# Antibody variants against ribosomal protein eL18

The starting design is an antibody Fv modelled against the large ribosomal subunit protein eL18 of Picrophilus torridus.

Target: MSVKVEKKTDSYLKDTIQKLLERSRESGSVFWRDIAIRLSSSRKNYATVNLGKLQRIASDDDIIVIPGYLLSSGVFNKKIKVSAFKISEKALKKLNDAGSEFVNLVDLASENPKGTNIKIIR

Starting design: VH: QVQLVQSGAEVKKPGASVKVSCKASGYNFIYFPINWMRQAPGQGLEWMGWIYVYTGKAKYADKFQGRVTFTLDTSISTAYMELSRLRSDDTAVYYCARKFFTMSAFLYWGQGTLVTVSS VL: DVVMTQSPLSLPVTLGQPASISCRSSQSLVNSKGDNMLHWYLQKPGQSPQLLIYKASNRASGVPDRFSGSGSGTDFTLKISRVEAEDVGVYYCMQNLQEPYTFGQGTKLEIK

Predicted structure:
Amino acid sequence: MSVKVEKKTDSYLKDTIQKLLERSRESGSVFWRDIAIRLSSSRKNYATVNLGKLQRIASDDDIIVIPGYLLSSGVFNKKIKVSAFKISEKALKKLNDAGSEFVNLVDLASENPKGTNIKIIR
Amino acid sequence: QVQLVQSGAEVKKPGASVKVSCKASGYNFIYFPINWMRQAPGQGLEWMGWIYVYTGKAKYADKFQGRVTFTLDTSISTAYMELSRLRSDDTAVYYCARKFFTMSAFLYWGQGTLVTVSS
Amino acid sequence: DVVMTQSPLSLPVTLGQPASISCRSSQSLVNSKGDNMLHWYLQKPGQSPQLLIYKASNRASGVPDRFSGSGSGTDFTLKISRVEAEDVGVYYCMQNLQEPYTFGQGTKLEIK
């Protein structure tokens, strides 16, 4: 199951962008539009964030969006809620082991269409 | 839309086991833990524990430790709760539930599964 | 374990009148961000619990504005400004600041 979560990158990317734009339009907030625009650019411009960075800059109970990739390097023991375009298998395990949670961008946008109280980390 | 659909009612004898299913749809199943609650007739709600879907790691409330097992079949987006060595006071409606991520509250509940334990 | 105590346990109310339900926790429910991890549910007859109020004071989507929550720390209140027939059921407060998650005993609201 784990390695198959985010298959068909182009289709998944297009679906993600479209749904984020819908959520922004429905809510009247520009938050998810900004995330969608970032994902519409070249992949070299995507954020690449390791758990070690989240350990240094996140506080417990933060809700974090990464417009790009969440990877597993570094020590991590914070209790946060994080969302990204993609997450490595190791990062998801480390998050869950610390009592943190992950959700994909579309599901978070459906639940929080205005993007209230979300930190963007690049 | 998020839905949790549970298996039908069961009647069991004391000492038996029961396995309740909870099929999820409308979201990415592996990212959200599934929680289990129960409610004895005429009584309040009781949390039984959770399972992280991706890792399969489970936490059980102390009262149920040793008798309850949470399992998964991710190919069909289904969580299971098995309760063994049933007693008459295990008669209850059993619920699966999922938190709404940013609210941290249980927004999504299954319809409930009545398990009756009688001799 | 965090003990959740509701009062009253039975609440007969005349249609159109206000109702108030109290919930007290044995310890503070405030997390590191200052959120009160206290939620209110309504269980209508024959149904699953439904979320009314999350984090003490925020209405869930689709919940009428006659429902409001207040309180902080250990003392919390759910208010219904004008009770309607559809409000009949059992109201539960629940904390999920720490495991095990615990519920109040429930308050049965009935129209008299």

All structures and binding effects here are computed predictions, not measurements. Numbering is sequential along each chain, and antibody residues are marked heavy-chain or light-chain.

Heavy-chain Y31, F32 and F101 gather around the target strand carrying V103. Heavy-chain Y52 and Y54 lie against the target helix bearing E89, L92 and N96, while heavy-chain R98 and F100 meet target E111. Light-chain CDR-L1 faces an acidic target loop, D60 to D62. This design is the current lead at the outset.

1. What is the expected effect of heavy-chain Y54E relative to the current lead? Result: Binding is likely much impaired, and the mutation is dropped. The CDR-H2 tyrosine hydrogen-bonds to target E89 and rests against L92, whereas the glutamate variant cannot be placed reliably. Losing the ring and bringing a negative charge near target E89 may both hurt.

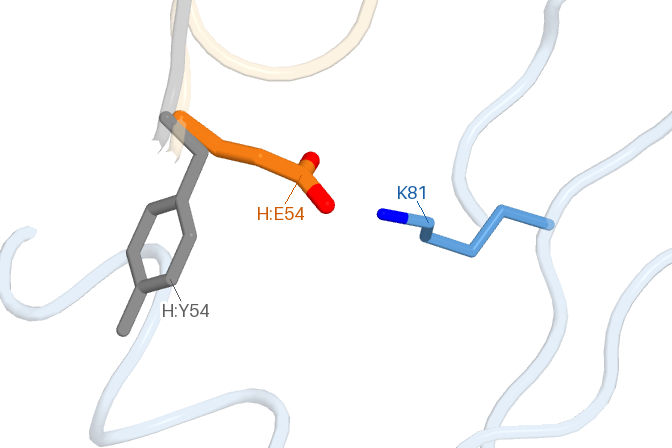
Heavy-chain Y54E with target K81, the old binder laid onto the new pose (old side chain gray, new orange, target residues blue). The close-ups each come from a single predicted structure, whose polar contacts are dashed; a bond that most other predictions lack is treated as absent in the text.

2. Does heavy-chain Y52R make a better, worse or equivalent binder? Result: A better predicted binder, which becomes the current lead. The tyrosine lies against target N96, while the arginine reaches G99 in the following loop. Heavy-chain Y54 shifts its packing from target E89 to K93, and heavy-chain T102 picks up target N112. A long, flexible side chain may let CDR-H2 settle more comfortably.

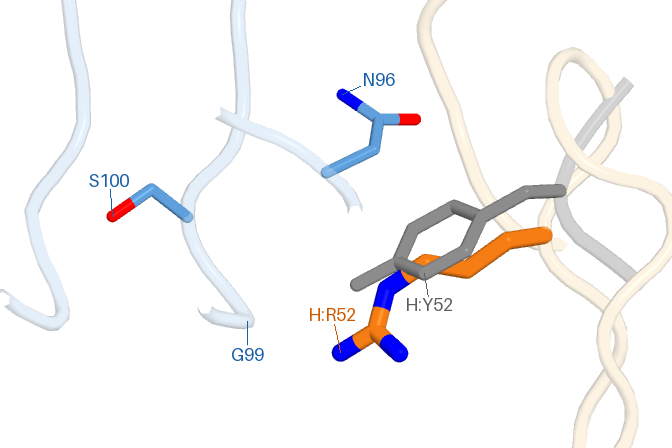
Heavy-chain Y52R with target N96, G99 and S100.

3. Is binding up, down or flat with heavy-chain Y31V and light-chain N31R? Result: Far down in the prediction, so neither is kept. Heavy-chain Y31 spans target L92, F102, V103 and N104, while light-chain N31 only grazes target D61. The variant has no dependable binding position. Valine is probably too small to cover the tyrosine's patch, though neither mutation is tested alone.

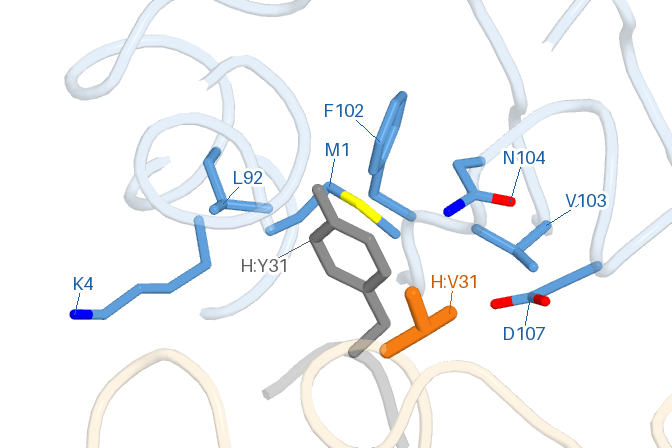
Heavy-chain Y31V with target residues including L92, F102, V103 and N104.

4. Should I expect heavy-chain F32Y and S104N to boost binding? Result: No, expect a decline; the current lead stays. Heavy-chain Y32 keeps the contact with target V103 and adds a hydrogen bond to E111. The asparagine bonds to target K81, as the serine does. Elsewhere, packing against target L92, K93 and E101 is lost, which may outweigh the added bond.

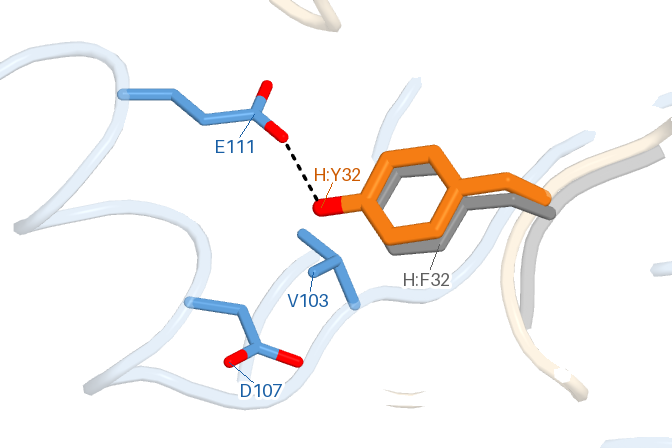
Heavy-chain F32Y with target V103, D107 and E111.

5. What do heavy-chain F32K and F101R do to affinity? Result: They lower predicted affinity sharply and are discarded. Both phenylalanines touch target V103, and heavy-chain F101 also covers target K81, E101, F102 and L108. With both replaced, no convincing complex emerges. Charged side chains probably suit this largely nonpolar patch poorly.

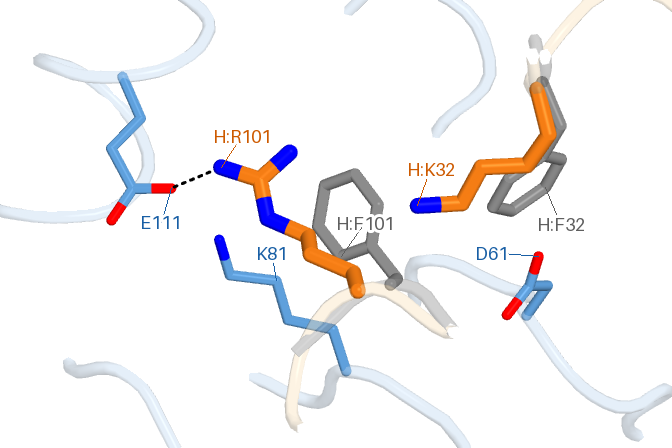
Heavy-chain F101R and F32K with target D61, K81 and E111, the old binder laid onto the new pose.

6. Is the design with heavy-chain I30Q weaker or stronger? Result: Neither, as modelled, so isoleucine stays. In the current lead this CDR-H1 residue only brushes target L92, and glutamine is similarly loose against target V3, K4 and L92. The position seems peripheral, and new hydrogen bonds from nearby heavy-chain N28 bring no net benefit.

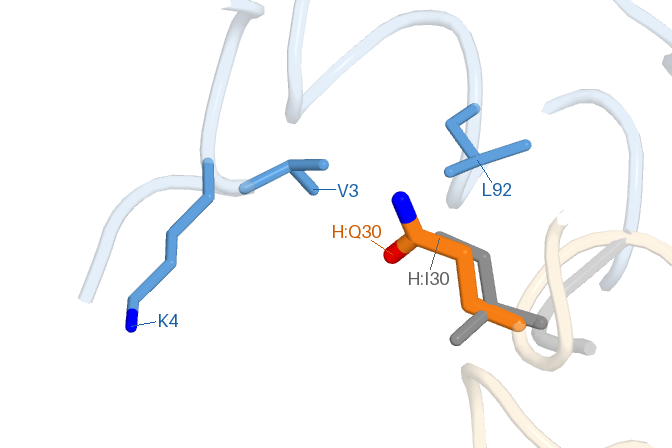
Heavy-chain I30Q with target V3, K4 and L92.

7. How is a design with heavy-chain N28T, Y54F and S104D expected to compare with the current lead? Result: Binding is likely improved, and all three carry forward. The threonine keeps a backbone hydrogen bond to target D107 and adds side-chain bonds to target N104 and D107. The phenylalanine preserves packing against target L92 and K93. The aspartate turns a hydrogen bond with target K81 into a salt bridge. The new polar pairings plausibly help, but no single mutation can take the credit.

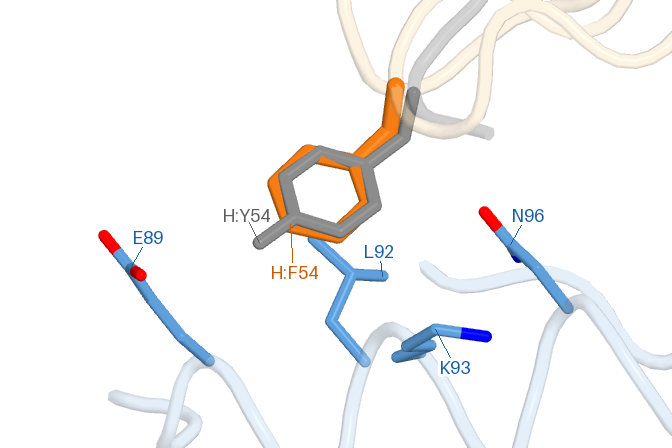
Heavy-chain Y54F with target E89, L92, K93 and N96.

8. Is the binder better, worse or equivalent with light-chain K33R? Result: Equivalent by prediction, so lysine remains. Both side chains touch target D61 and form a salt bridge with D62, although arginine also approaches the positive target K119. Either basic residue appears to serve this acidic loop.

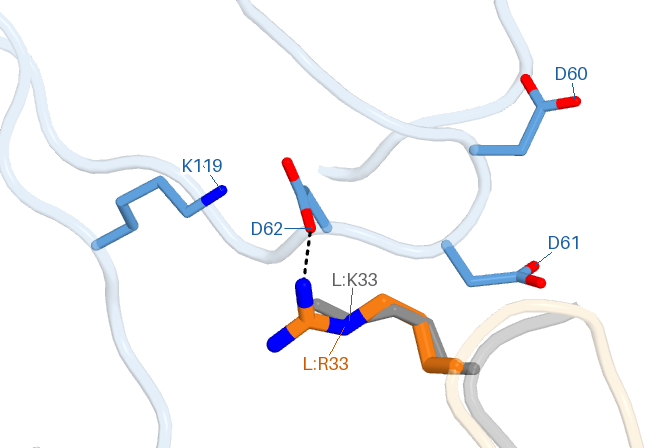
Light-chain K33R with target D60, D61, D62 and K119.

9. Up, down or flat: where does binding go with heavy-chain T28H and P33Y? Result: Computed binding goes down, and both are dropped. Histidine retains the threonine's hydrogen bonds to target N104 and D107. Tyrosine presses against target E101, which proline scarcely reaches. Heavy-chain D104 now lies near that same glutamate, so repulsion may contribute, but the mutated residues' own contacts do not explain the decline.

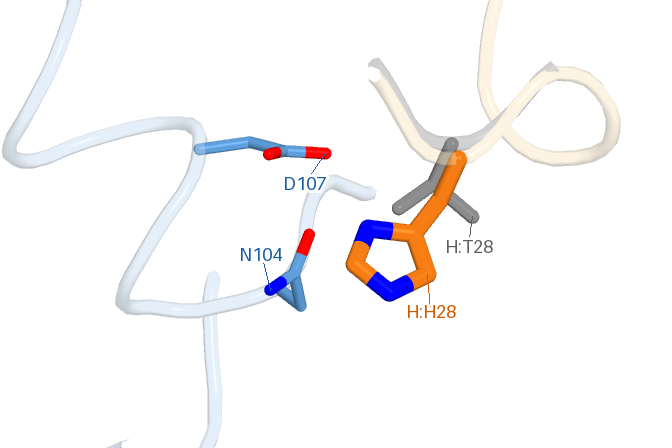
Heavy-chain T28H with target N104 and D107.

10. Should I expect a boost from heavy-chain F100Y? Result: No, expect about the same binding; the current lead is unchanged. Either CDR-H3 ring rests against target E111, and tyrosine adds a hydrogen bond to its backbone. Heavy-chain Y31 also gains contacts with target V5 and E6. Why these additions bring no gain is unclear.

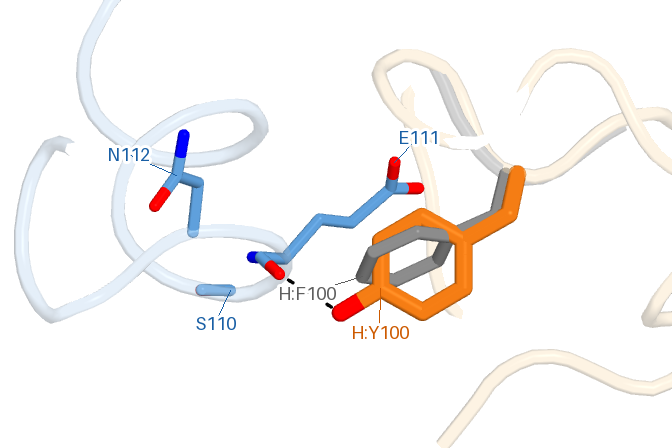
Heavy-chain F100Y with target S110, E111 and N112.

11. What happens to affinity with heavy-chain F100E and light-chain S32H? Result: Predicted affinity rises, and this design becomes the current lead. Histidine trades the serine's hydrogen bond to the target D60 backbone for packing, while still bonding to D61. Glutamate stays against target E111 despite their like charges, and heavy-chain D104 now also packs against target K81. Gains elsewhere may offset the repulsion, but the paired mutations leave the cause open.

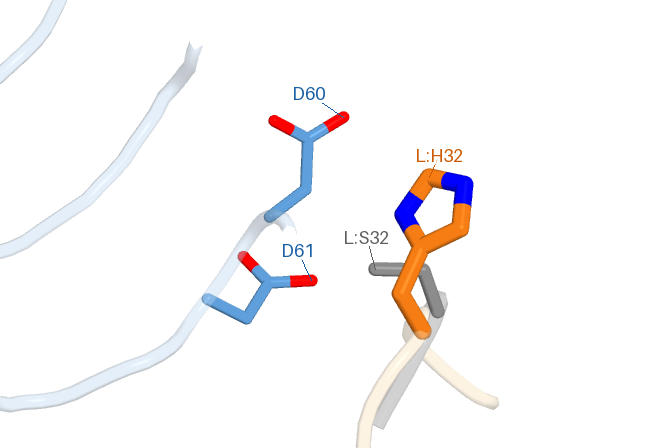
Light-chain S32H with target D60 and D61.

12. Weaker or stronger: the design with heavy-chain E100H? Result: Slightly stronger in the prediction, making it the current lead. Histidine keeps the packing against target E111, removes the like-charge pairing and hydrogen-bonds to that residue's backbone. Heavy-chain Y108 gains a bond to target E111, and the heavy-chain F101 backbone gains one to target K81. Relief of repulsion plausibly contributes.

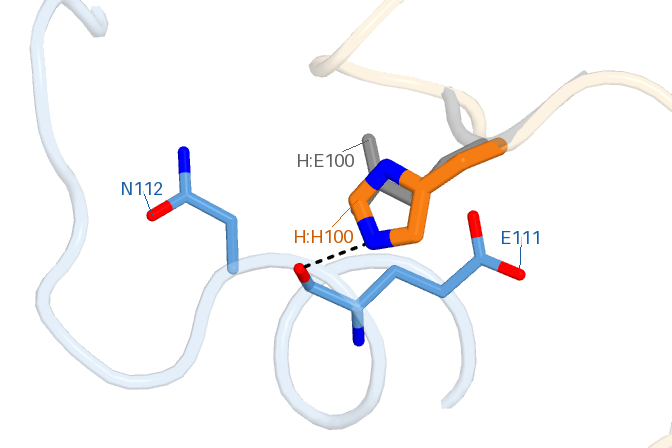
Heavy-chain E100H with target E111 and N112.

13. What binding outcome is expected for heavy-chain F54W? Result: Likely impaired relative to the current lead, so phenylalanine stays. Tryptophan keeps target L92 but exchanges K93 for E89. Heavy-chain Y31 loses target L92 and heavy-chain T28 loses its bond to target N104, although heavy-chain K57 gains a salt bridge with target D97. The larger ring may unsettle neighboring CDR-H1.

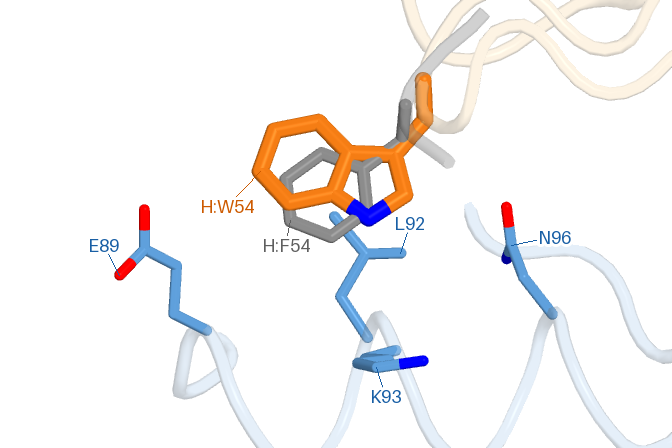
Heavy-chain F54W with target E89, L92, K93 and N96.

14. Does heavy-chain K99R give a better, worse or equivalent binder? Result: Equivalent as computed, and it is not adopted. Lysine hardly reaches target E101, whereas arginine forms a salt bridge with it but also nears the positive target K81. That repulsion, with lost hydrogen bonds to target D107 and E111, may cancel the benefit.

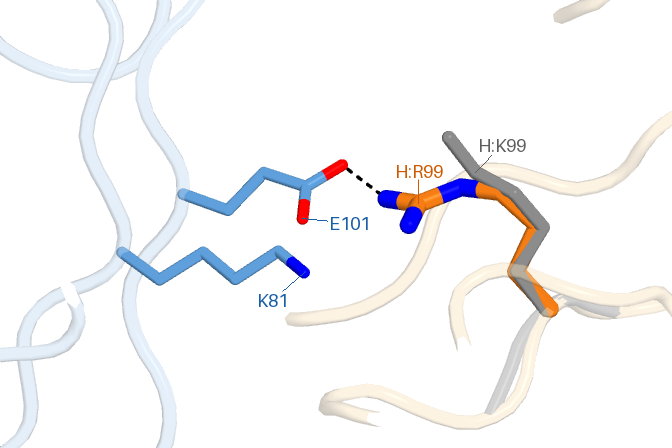
Heavy-chain K99R with target K81 and E101.

15. Is binding up, down or flat with heavy-chain H100V? Result: Down, by prediction, so histidine stays. Valine still touches target E111, but its side chain cannot hydrogen-bond to the backbone there. CDR-H1 also loses contacts with target L92, N104 and D107. A short, branched residue may support this part of the interface less well.

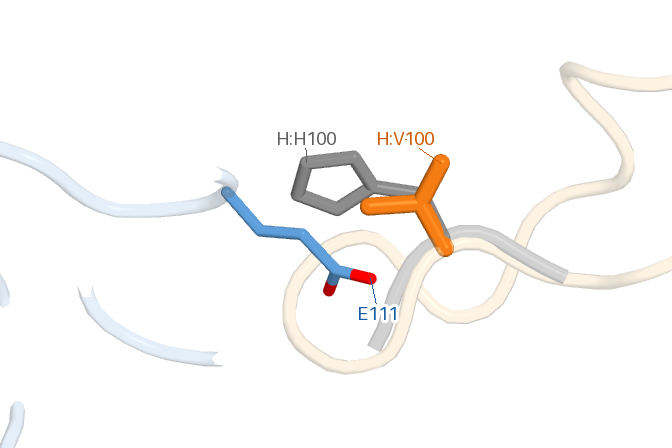
Heavy-chain H100V with target E111.

16. Should I expect heavy-chain R98K and light-chain N31R to boost binding? Result: No, expect a decline; neither is kept. Heavy-chain K98 barely reaches target E111, losing the arginine's salt bridge, and heavy-chain H100 loses its hydrogen bond there too. Light-chain R31 adds a salt bridge to the existing contact with target D61 but approaches the positive target K81. Either the loosened hold on target E111 or this repulsion could be responsible.

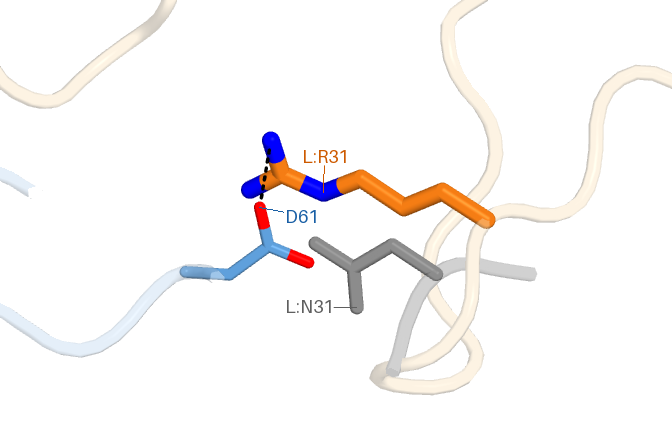
Light-chain N31R with target D61.

The best design overall is design 12, which carries heavy-chain N28T, Y52R, Y54F, F100H and S104D with light-chain S32H. It is predicted to bind far better than the starting design, and its interface is modelled with confidence.

Final design: VH: QVQLVQSGAEVKKPGASVKVSCKASGYTFIYFPINWMRQAPGQGLEWMGWIRVFTGKAKYADKFQGRVTFTLDTSISTAYMELSRLRSDDTAVYYCARKHFTMDAFLYWGQGTLVTVSS VL: DVVMTQSPLSLPVTLGQPASISCRSSQSLVNHKGDNMLHWYLQKPGQSPQLLIYKASNRASGVPDRFSGSGSGTDFTLKISRVEAEDVGVYYCMQNLQEPYTFGQGTKLEIK

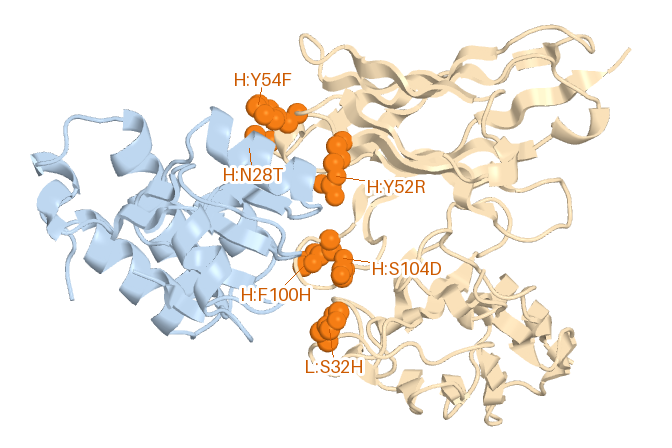
The final complex, with the target pale blue, the binder pale orange and side chains that differ from the start as orange spheres.

What does this target want from a binder? The predictions favor an aromatic core of heavy-chain Y31, F32 and F101 over the target strand around V103. Beside it, they favor a medium-sized ring at heavy-chain 54 against target L92 and K93, and arginine at heavy-chain 52 reaching target G99.

Around that core, they favor matched polar partners. Target E111 takes a salt bridge from heavy-chain R98 and a backbone hydrogen bond from heavy-chain H100, although that bond is no guarantee of a gain, as tyrosine shows. Heavy-chain T28 bonds to target N104 and D107, heavy-chain D104 pairs with target K81, and light-chain H32 meets the acidic loop, but these three are supported only in combination with other mutations. Lysine or arginine at light-chain 33 suits target D62.

The predictions disfavor glutamate or tryptophan at heavy-chain 54 and valine at heavy-chain 100. Combinations that shrink or charge the aromatic core fare far worse, and those containing heavy-chain F32Y, P33Y or R98K also fall behind. An added hydrogen bond or salt bridge tends not to pay when it costs existing contacts.